Scientist: The target is the tRNA threonylcarbamoyladenosine biosynthesis protein TsaE, from the Bacteroidota/Chlorobiota group: MKIKIDSLDNIHAAAKQFVDNMGTSKVFAFYGKMGAGKTTFIKAICEVFGVDDVITSPTFAIVNEYTAASGTPIYHFDFYRIKKIEEVYDMGYEDYFYSNNLCFLEWPELIENLLPGDAVRVTIREEEDGTRTVETV

The starting antibody Fv, numbered sequentially along each chain, is: VH: EVQLVQSGAEVKKPGSSVKVSCKASGYSFRRSTFSWVRQAPGQGLEWMGVITIIAGYTNYAQKFQGRVTITADESTSTAYMELSSLRSEDTAVYYCARRIRIRGRNIDYWGQGTLVTVSS VL: NFMLTQPHSVSESPGKTVTISCTRSSGSISSKQVQWYQQRPGSAPTTVIYEGTYRPSGVPDRFSGSIDSSSNSASLTISGLKTEDEADYYCQSYEDNLMPAVFGGGTKLTVL

Here is the predicted structure of the unmutated complex.
Amino acid sequence: MKIKIDSLDNIHAAAKQFVDNMGTSKVFAFYGKMGAGKTTFIKAICEVFGVDDVITSPTFAIVNEYTAASGTPIYHFDFYRIKKIEEVYDMGYEDYFYSNNLCFLEWPELIENLLPGDAVRVTIREEEDGTRTVETV
Amino acid sequence: EVQLVQSGAEVKKPGSSVKVSCKASGYSFRRSTFSWVRQAPGQGLEWMGVITIIAGYTNYAQKFQGRVTITADESTSTAYMELSSLRSEDTAVYYCARRIRIRGRNIDYWGQGTLVTVSS
Amino acid sequence: NFMLTQPHSVSESPGKTVTISCTRSSGSISSKQVQWYQQRPGSAPTTVIYEGTYRPSGVPDRFSGSIDSSSNSASLTISGLKTEDEADYYCQSYEDNLMPAVFGGGTKLTVL
């Protein structure tokens, strides 16, 4: 799928399109340079699901848990500060990736080999005109 | 306290439309999710659709797709459900249900219901 | 894409205990997704259990909810039955993608 984000005013429309095309997938790995809009887009997706939590990148905690309107947890990861793969094992990442609950991953490059086989890779890039393009690969 | 007040009963002809309102108070309207549920005489509860206010996201039951439109007006703290191309089997009590989050958990509050009667 | 199955009716005497089951046909039942509503004749539904086991303020503690993962079901238990408990009871859950709600067919509780 390929989704254009024209501005912050339209980010929920883009998030709605993403949600409508997610299918049965649960683990989404977000790739993009710092400032590309990964956290902002993940926040918009969570808001489509009725998440009322404060949504920020979990840079120190590695994972945040949010509650959707349905009561179901949504997991948000940030692997940016991981120095050793043992930190990922120690947090028990398998309990999240195989929970059948939504997982949104920022900075997944260090943990590429730990992604489930059905994980969806998502790229976000800033275009010349300041718009963003979200694309699954 | 959390309160939902719905518009009054309506009598409609087949082929027309109805728009039911649900005015909410006692909690942040923006942080709410609203569902519409109907109940035909002697029948159970039937989910029609939902709106997530902050995102403006709607999701409709397949049975009503193309006939139902759910909207909201933040300035009046009011959710709306419009059902078009009415038939006699659409005669029912229509409820709004508001989901709010209290101490980390989601709970529903219900409006009083709106009777819509479709007859020629 | 799944059904929630409830008994059509149950009855029990005042002072006794009744349990109403709600069985999910596919996918795992989760307490976080389960609601129970009471509907007295001529009235709107009201929440008696939310997120599987929690009671709203004002609901007596004789109402309790539980989840049995082995039978893929939720249960509403009412102890110390009173005549005012005579009502229809509905369980409700959500599809895996979180937005479509699914209601059980409802259970008529008669207090004899």
């Amino acid at each position: 799928m390929k989704i254009k984000i024209d501005s912050l005013d339209n980010i929920h429309a883009a998030a709605k399109q993403f949600v409508d095309n997610m299918g049965t997938s649960k683990v989404f790995a977000f790739y993009g340079k710092m400032g590309a809009g990964k956290t902002t887009f993940i926040k918009a997706i969570c808001e489509v699901f009725g998440v009322d939590d404060v949504i920020t990148s979990p840079t120190f905690a590695i994972v945040n848990e949010y509650t959707a309107a349905s009561g179901t947890p949504i997991y948000h990861f940030d692997f940016y500060r991981i120095k050793k793969i043992e930190e990922v094992y120690d947090m028990g990442y398998e309990d999240y990736f195989y929970s059948n609950n939504l997982c949104f991953l920022e900075w997944p490059e260090l943990i590429e080999n730990l992604l489930p086989g059905d994980a969806v890779r998502v790229t976000i890039r800033e275009e010349e005109d300041g718009t963003r393009t979200v694309e699954t690969v | 306290e959390v309160q939902l007040v719905q518009s009054g009963a309506e009598v409609k002809k087949p082929g027309s439309s109805v728009k039911v309102s649900c005015k909410a108070s006692g909690y942040s309207f923006r942080r709410s999710t609203f569902s519409w549920v109907r109940q035909a005489p002697g029948q159970g509860l039937e989910w029609m659709g939902v709106i997530t206010i902050i995102a403006g996201y709607t999701n409709y039951a397949q049975k009503f797709q193309g006939r139902v439109t759910i909207t909201a007006d933040e300035s009046t703290s009011t959710a709306y459900m419009e059902l078009s191309s009415l038939r006699s089997e659409d005669t029912a009590v229509y409820y709004c249900a508001r989901r709010i989050r209290i101490r980390g958990r989601n709970i529903d509050y219900w409006g009083q219901g709106t009777l819509v009667t479709v007859s020629s | 894409n799944f059904m929630l199955t409830q008994p059509h009716s149950v009855s029990e005497s005042p002072g006794k205990t009744v349990t109403i089951s709600c069985t999910r046909s596919s996918g795992s039942i989760s307490s976080k997704q389960v609601q129970w509503y009471q509907q007295r004749p001529g009235s709107a539904p009201t929440t008696v259990i939310y997120e599987g086991t929690y009671r709203p303020s004002g609901v007596p503690d004789r109402f309790s909810g539980s989840i049995d993962s082995s039978s893929n079901s939720a249960s509403l238990t009412i102890s110390g039955l009173k005549t005012e408990d005579e009502a229809d009871y509905y369980c409700q859950s959500y599809e895996d993608n979180l937005m479509p709600a699914v209601f059980g067919g409802g259970t008529k509780l008669t207090v004899l």

Colleague: All structures and binding outcomes here are computed predictions, not laboratory measurements.

Scientist: Heavy-chain Arg101 forms a salt bridge with target Asp53 and rests against Thr67. What does mutating Arg101 to Tyr do to binding?

Colleague: It impairs predicted binding, so the starting design remains the parent sequence. The variant's placement is too uncertain to read contacts from, but a neutral ring cannot replace the charge pairing with Asp53, which probably matters.

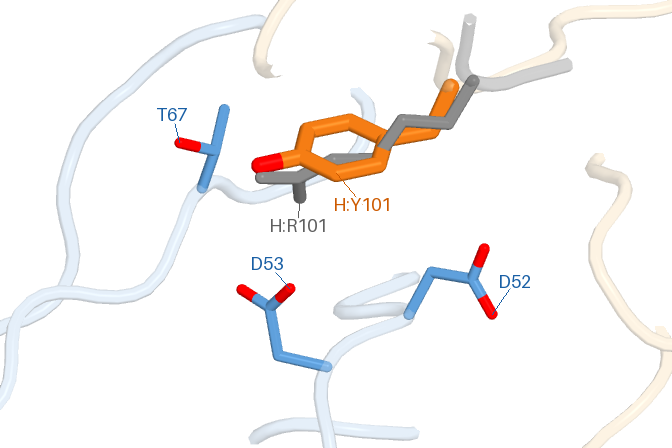
Heavy-chain Arg101 to Tyr, with the old side chain gray, the new one orange, and target Asp52, Asp53 and Thr67 blue. These views use one predicted model apiece and draw its polar contacts as dashes; the text follows the consensus of the predictions, so the two can differ.

Scientist: Heavy-chain Asn106 touches target Ala69 and hydrogen-bonds to the backbone of Ala68 and Ala69. Does Asn106 to Asp, together with heavy-chain Arg101 to His, raise binding?

Colleague: It doesn't; it lowers predicted binding sharply, and no reliable arrangement emerges. Removing a positive charge and adding a negative one plausibly suits the acidic Asp52 and Asp53 poorly, though I can't separate the mutations' effects.

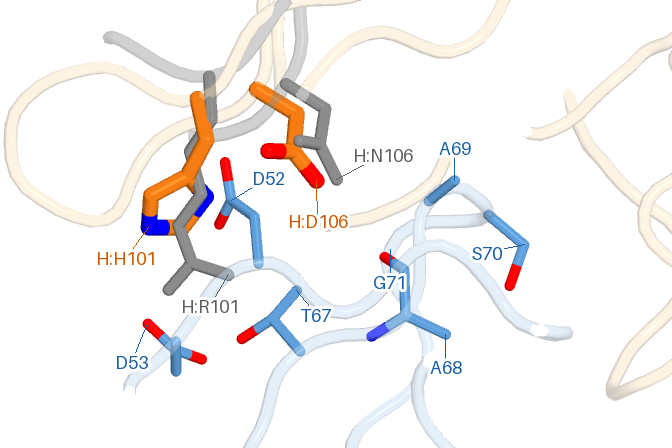
Heavy-chain Arg101 to His and Asn106 to Asp, with target Asp52, Asp53, Thr67, Ala68 and Ala69.

Scientist: Heavy-chain Ala55 sits against target His12 and Val48. Briefly describe the binding consequence of Ala55 to Tyr.

Colleague: A steep predicted decline. The new contacts are uncertain, but a spot that fits a methyl group may have no room for an aromatic ring.

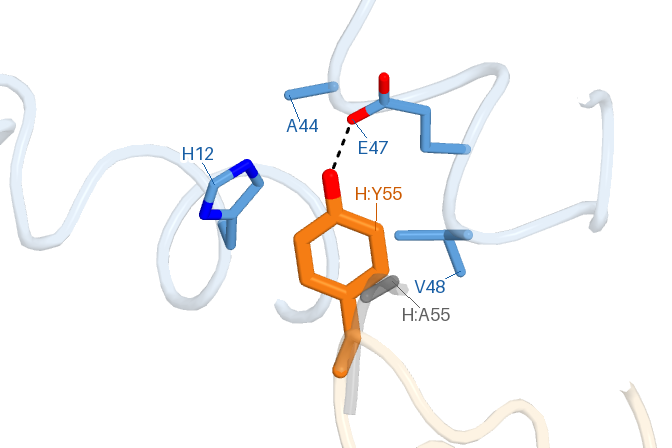
Heavy-chain Ala55 to Tyr, with target His12, Glu47 and Val48.

Scientist: Light-chain Asn97 hydrogen-bonds to the backbone of target Gly23. What's the effect of Asn97 to Tyr on binding?

Colleague: Strongly positive in the prediction, so this becomes the parent sequence. The tyrosine nestles among target Phe49, Ala68, Thr72, Pro73, Ile74 and Leu102, and hydrogen-bonds to the backbone of Pro73 and Leu102. Its ring seems to fill a largely hydrophobic pocket while its hydroxyl satisfies polar backbone atoms. Elsewhere, light-chain Asp96 gains a salt bridge with target Lys26, and heavy-chain Arg101 now touches target Asp52.

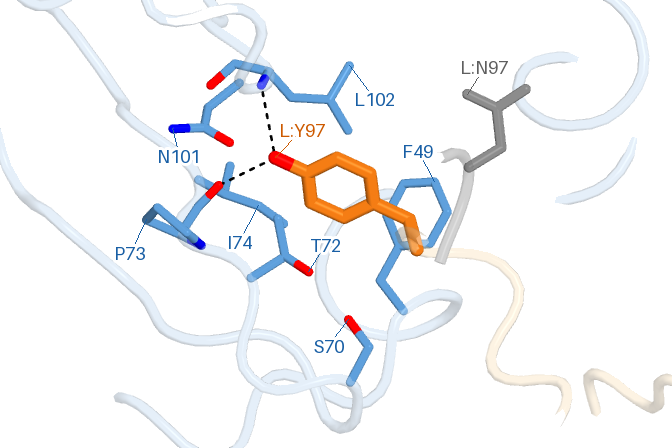
Light-chain Asn97 to Tyr, with target Phe49, Thr72, Pro73, Ile74 and Leu102.

Scientist: In this parent sequence, heavy-chain Asn106 still bonds to the backbone of target Ala68 and Ala69. Explain what Asn106 to Tyr does.

Colleague: It enhances modelled binding and is carried forward. The tyrosine lies along target Thr67, Ala68 and Ala69 and hydrogen-bonds to the backbone of Gly50, Asp52 and Thr67. Heavy-chain Arg101 trades its Thr67 contacts for a bond to the Asp52 backbone, heavy-chain Thr33 eases away from Ala69, and light-chain Gln33 meets target Gly71. The ring's longer reach and broader surface probably outweigh the losses.

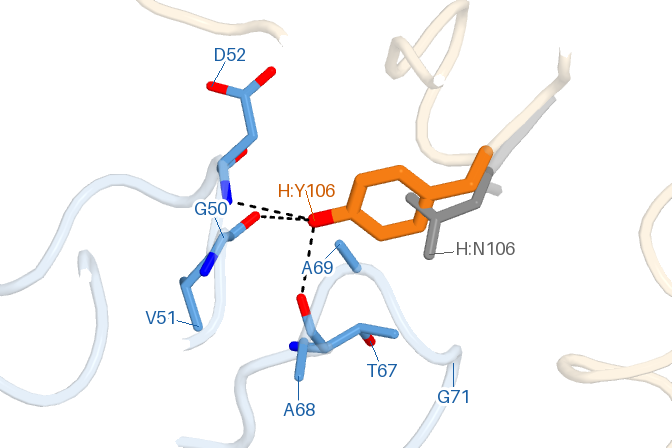
Heavy-chain Asn106 to Tyr, with target Gly50, Asp52, Thr67, Ala68 and Ala69.

Scientist: Light-chain Tyr97 occupies the pocket around target Phe49, Ile74 and Leu102. Does Tyr97 to Arg raise binding?

Colleague: No, it is predicted to lower it, so tyrosine stays. Arginine still touches Phe49, Thr72 and Leu102, but lacks the backbone hydrogen bonds and puts its positive charge near target Lys26. A poorer fit and repulsion are the likely costs.

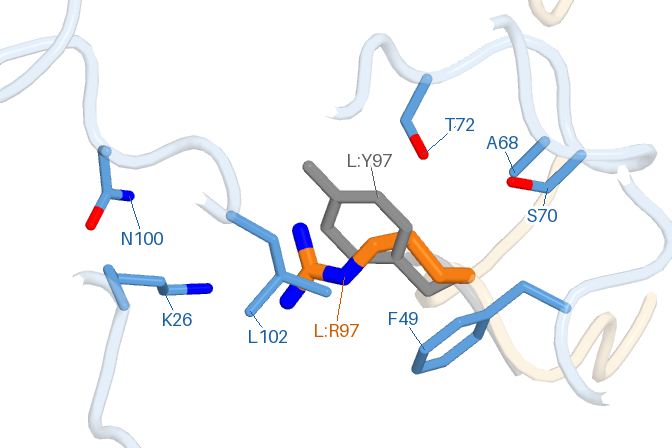
Light-chain Tyr97 to Arg, with target Lys26, Phe49, Thr72 and Leu102.

Scientist: Light-chain Tyr94 leans on target Ser70. Describe the predicted consequence of Tyr94 to Asp.

Colleague: Improvement. The mutation joins the parent sequence. Aspartate keeps the Ser70 contact, and light-chain Met99 settles against target Phe49. A smaller residue may let the loop sit better, but the contacts don't clearly explain the gain.

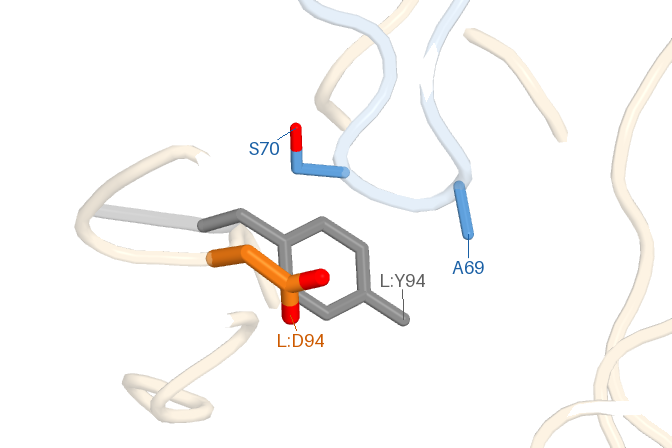
Light-chain Tyr94 to Asp, with target Ala69 and Ser70.

Scientist: Heavy-chain Arg99 presses against target Ala69 and hydrogen-bonds to its backbone. What's the effect of Arg99 to His?

Colleague: Strongly negative for computed binding. Histidine makes no lasting contact with the target, presumably because it is too short. Heavy-chain Arg101 also loses its bond to the Asp52 backbone, while light-chain Gln33 and Met99 come away from target Gly71 and Phe49, respectively. Arg99 may therefore steady the wider interface.

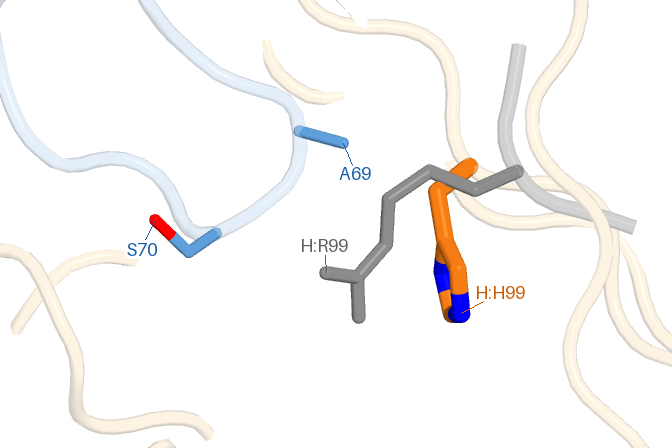
Heavy-chain Arg99 to His, with target Ala69 and Ser70.

Scientist: Heavy-chain Ile54 rests on target Glu47. What does Ile54 to Tyr do to binding?

Colleague: It greatly impairs predicted binding. Tyrosine keeps the Glu47 contact and reaches target His12, and light-chain Lys32 gains a salt bridge with target Glu65, although heavy-chain Arg101 loses its backbone bond. Those changes hardly explain so large a drop. Perhaps this loop tolerates bulk poorly, as the step at heavy-chain Ala55 also suggests.

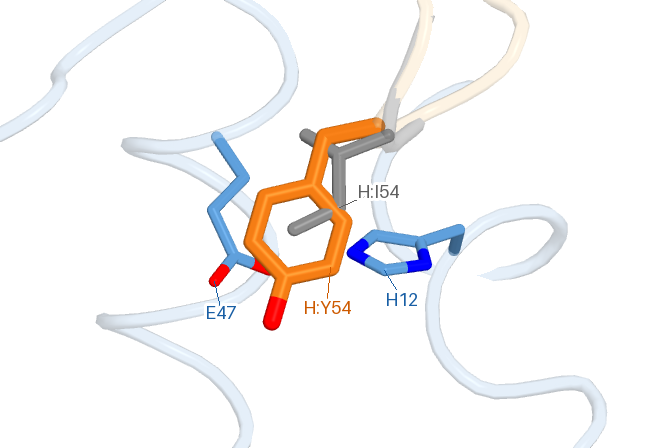
Heavy-chain Ile54 to Tyr, with target His12 and Glu47.

Scientist: Heavy-chain Tyr106 links the target backbone at Gly50 and Asp52 with the stretch from Thr67 to Ala69. Does Tyr106 to Ala raise binding?

Colleague: It doesn't; expected binding falls. Alanine has no stable hold on the target, and hydrogen bonds disappear between heavy-chain Tyr57 and target Asp20, and between heavy-chain Arg101 and target Asp52. That supports the idea that this position benefits from reach.

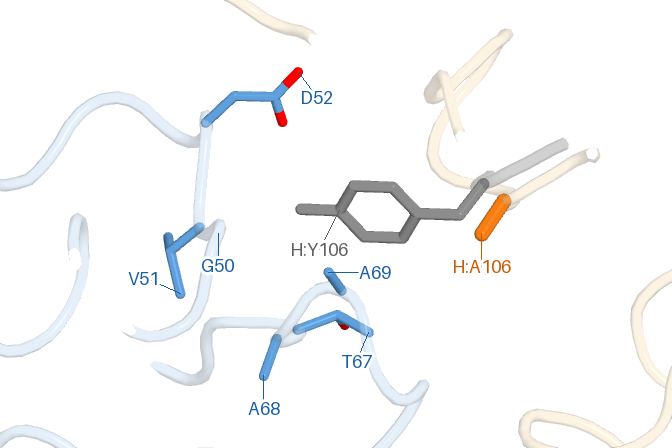
Heavy-chain Tyr106 to Ala, with target Gly50, Asp52, Thr67, Ala68 and Ala69.

Scientist: Heavy-chain Thr33 only grazes target Gly50 and Ala69, while light-chain Leu98 lies against target Phe49. Briefly, what is the consequence of Thr33 to Val together with Leu98 to Arg?

Colleague: A predicted improvement, and both enter the parent sequence. Valine's contact is just as light, while arginine hydrogen-bonds to the backbone of target Val19. Heavy-chain Thr52 gains a hydrogen bond to the target's Val48 backbone and light-chain Lys32 to target Thr67, though heavy-chain Tyr57 lets go of Asp20. The new bonds may explain the gain, but neither mutation can be credited alone.

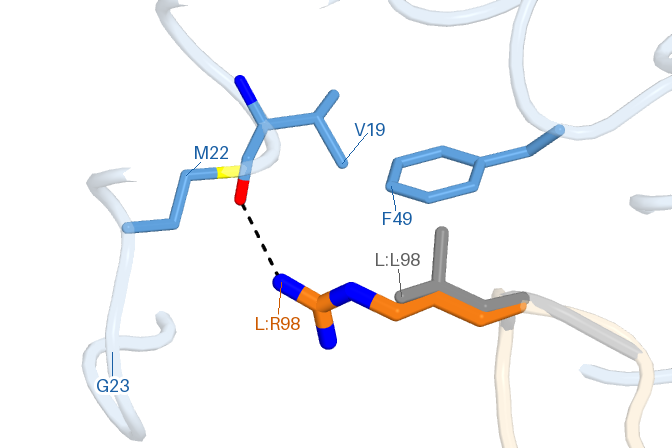
Light-chain Leu98 to Arg, with target Val19, Met22, Gly23 and Phe49.

Scientist: Heavy-chain Val33 now brushes target Gly50 and Ala69, and light-chain Asp94 touches target Ser70. What's the effect of Val33 to Tyr plus Asp94 to Thr?

Colleague: Strongly negative, as modelled, so neither is kept. Tyrosine contacts Ala69, and threonine stays against Ser70 and bonds to its backbone. However, heavy-chain Thr52, heavy-chain Arg101 and light-chain Lys32 all lose hydrogen bonds to the target. The pair may shift the fit, buying local contacts at the expense of others, and either mutation could be responsible.

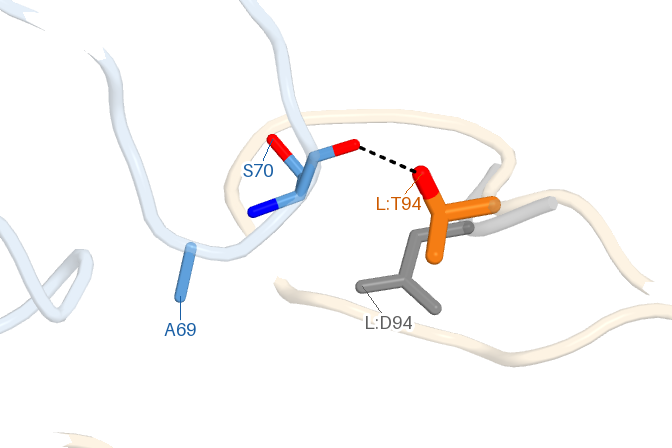
Light-chain Asp94 to Thr, with target Ala69 and Ser70.

Scientist: Heavy-chain Thr52 hydrogen-bonds to the backbone of target Val48. Explain what Thr52 to Ser does.

Colleague: It impairs computed binding. Serine bonds to the backbone of target Glu47 instead. Both residues carry a hydroxyl, so threonine's extra methyl may help aim it toward Val48.

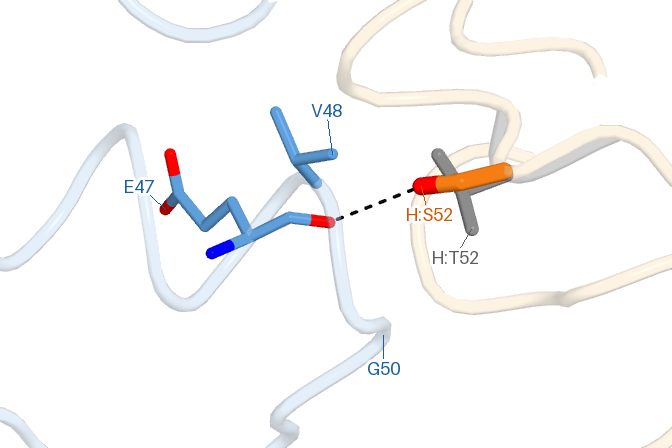
Heavy-chain Thr52 to Ser, with target Glu47, Val48 and Gly50.

Scientist: Light-chain Tyr97 still sits by target Phe49, bonded to the backbone of Pro73 and Leu102. Does Tyr97 to Asp raise binding?

Colleague: No, it lowers predicted binding. Aspartate touches Phe49 and Leu102 and hydrogen-bonds to target Thr72, but gives up the backbone bonds and the contacts with Ala68, Pro73 and Ile74. Light-chain Lys32 and Gln33 lose hydrogen bonds too. A short, charged side chain seems a poor match for this mostly nonpolar pocket.

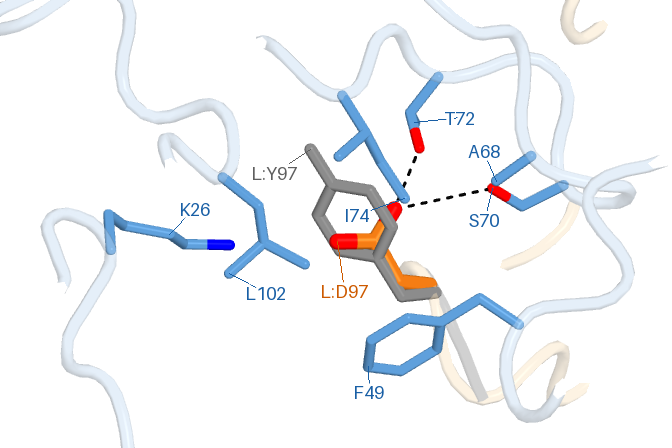
Light-chain Tyr97 to Asp, with target Phe49, Ala68, Thr72, Ile74 and Leu102.

Scientist: Which design comes out best overall?

Colleague: The one carrying heavy-chain Thr33 to Val and Asn106 to Tyr, with light-chain Tyr94 to Asp, Asn97 to Tyr and Leu98 to Arg. It is predicted to bind far better than the start, with a confidently modelled interface. Its sequence is: VH: EVQLVQSGAEVKKPGSSVKVSCKASGYSFRRSVFSWVRQAPGQGLEWMGVITIIAGYTNYAQKFQGRVTITADESTSTAYMELSSLRSEDTAVYYCARRIRIRGRYIDYWGQGTLVTVSS VL: NFMLTQPHSVSESPGKTVTISCTRSSGSISSKQVQWYQQRPGSAPTTVIYEGTYRPSGVPDRFSGSIDSSSNSASLTISGLKTEDEADYYCQSDEDYRMPAVFGGGTKLTVL

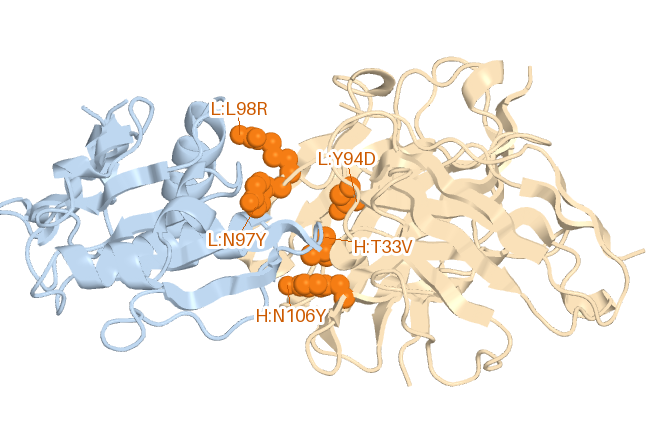
The whole final complex, with the target pale blue, the binder pale orange and side chains that differ from the start as orange spheres.

Scientist: So what does this target want from a binder?

Colleague: The predictions favor tyrosines that combine packing with hydrogen bonds to the target's backbone: light-chain Tyr97 in the pocket by Phe49 and Leu102, and heavy-chain Tyr106 along Thr67 to Ala69. They favor long arginines too, heavy-chain Arg99 reaching target Ala69 and heavy-chain Arg101 pairing with target Asp53. Against target Glu47 and Val48, they prefer the modestly sized heavy-chain Thr52, Ile54 and Ala55. Aspartate beats tyrosine at light-chain position 94, while heavy-chain Val33 and light-chain Arg98 are supported only as a pair.

They argue against charge at light-chain position 97, bulky rings at heavy-chain positions 54 and 55, trimming heavy-chain Thr52 or Tyr106, and replacing heavy-chain Arg99 or Arg101. Extra contact appears to help only when the surrounding interface can accommodate it.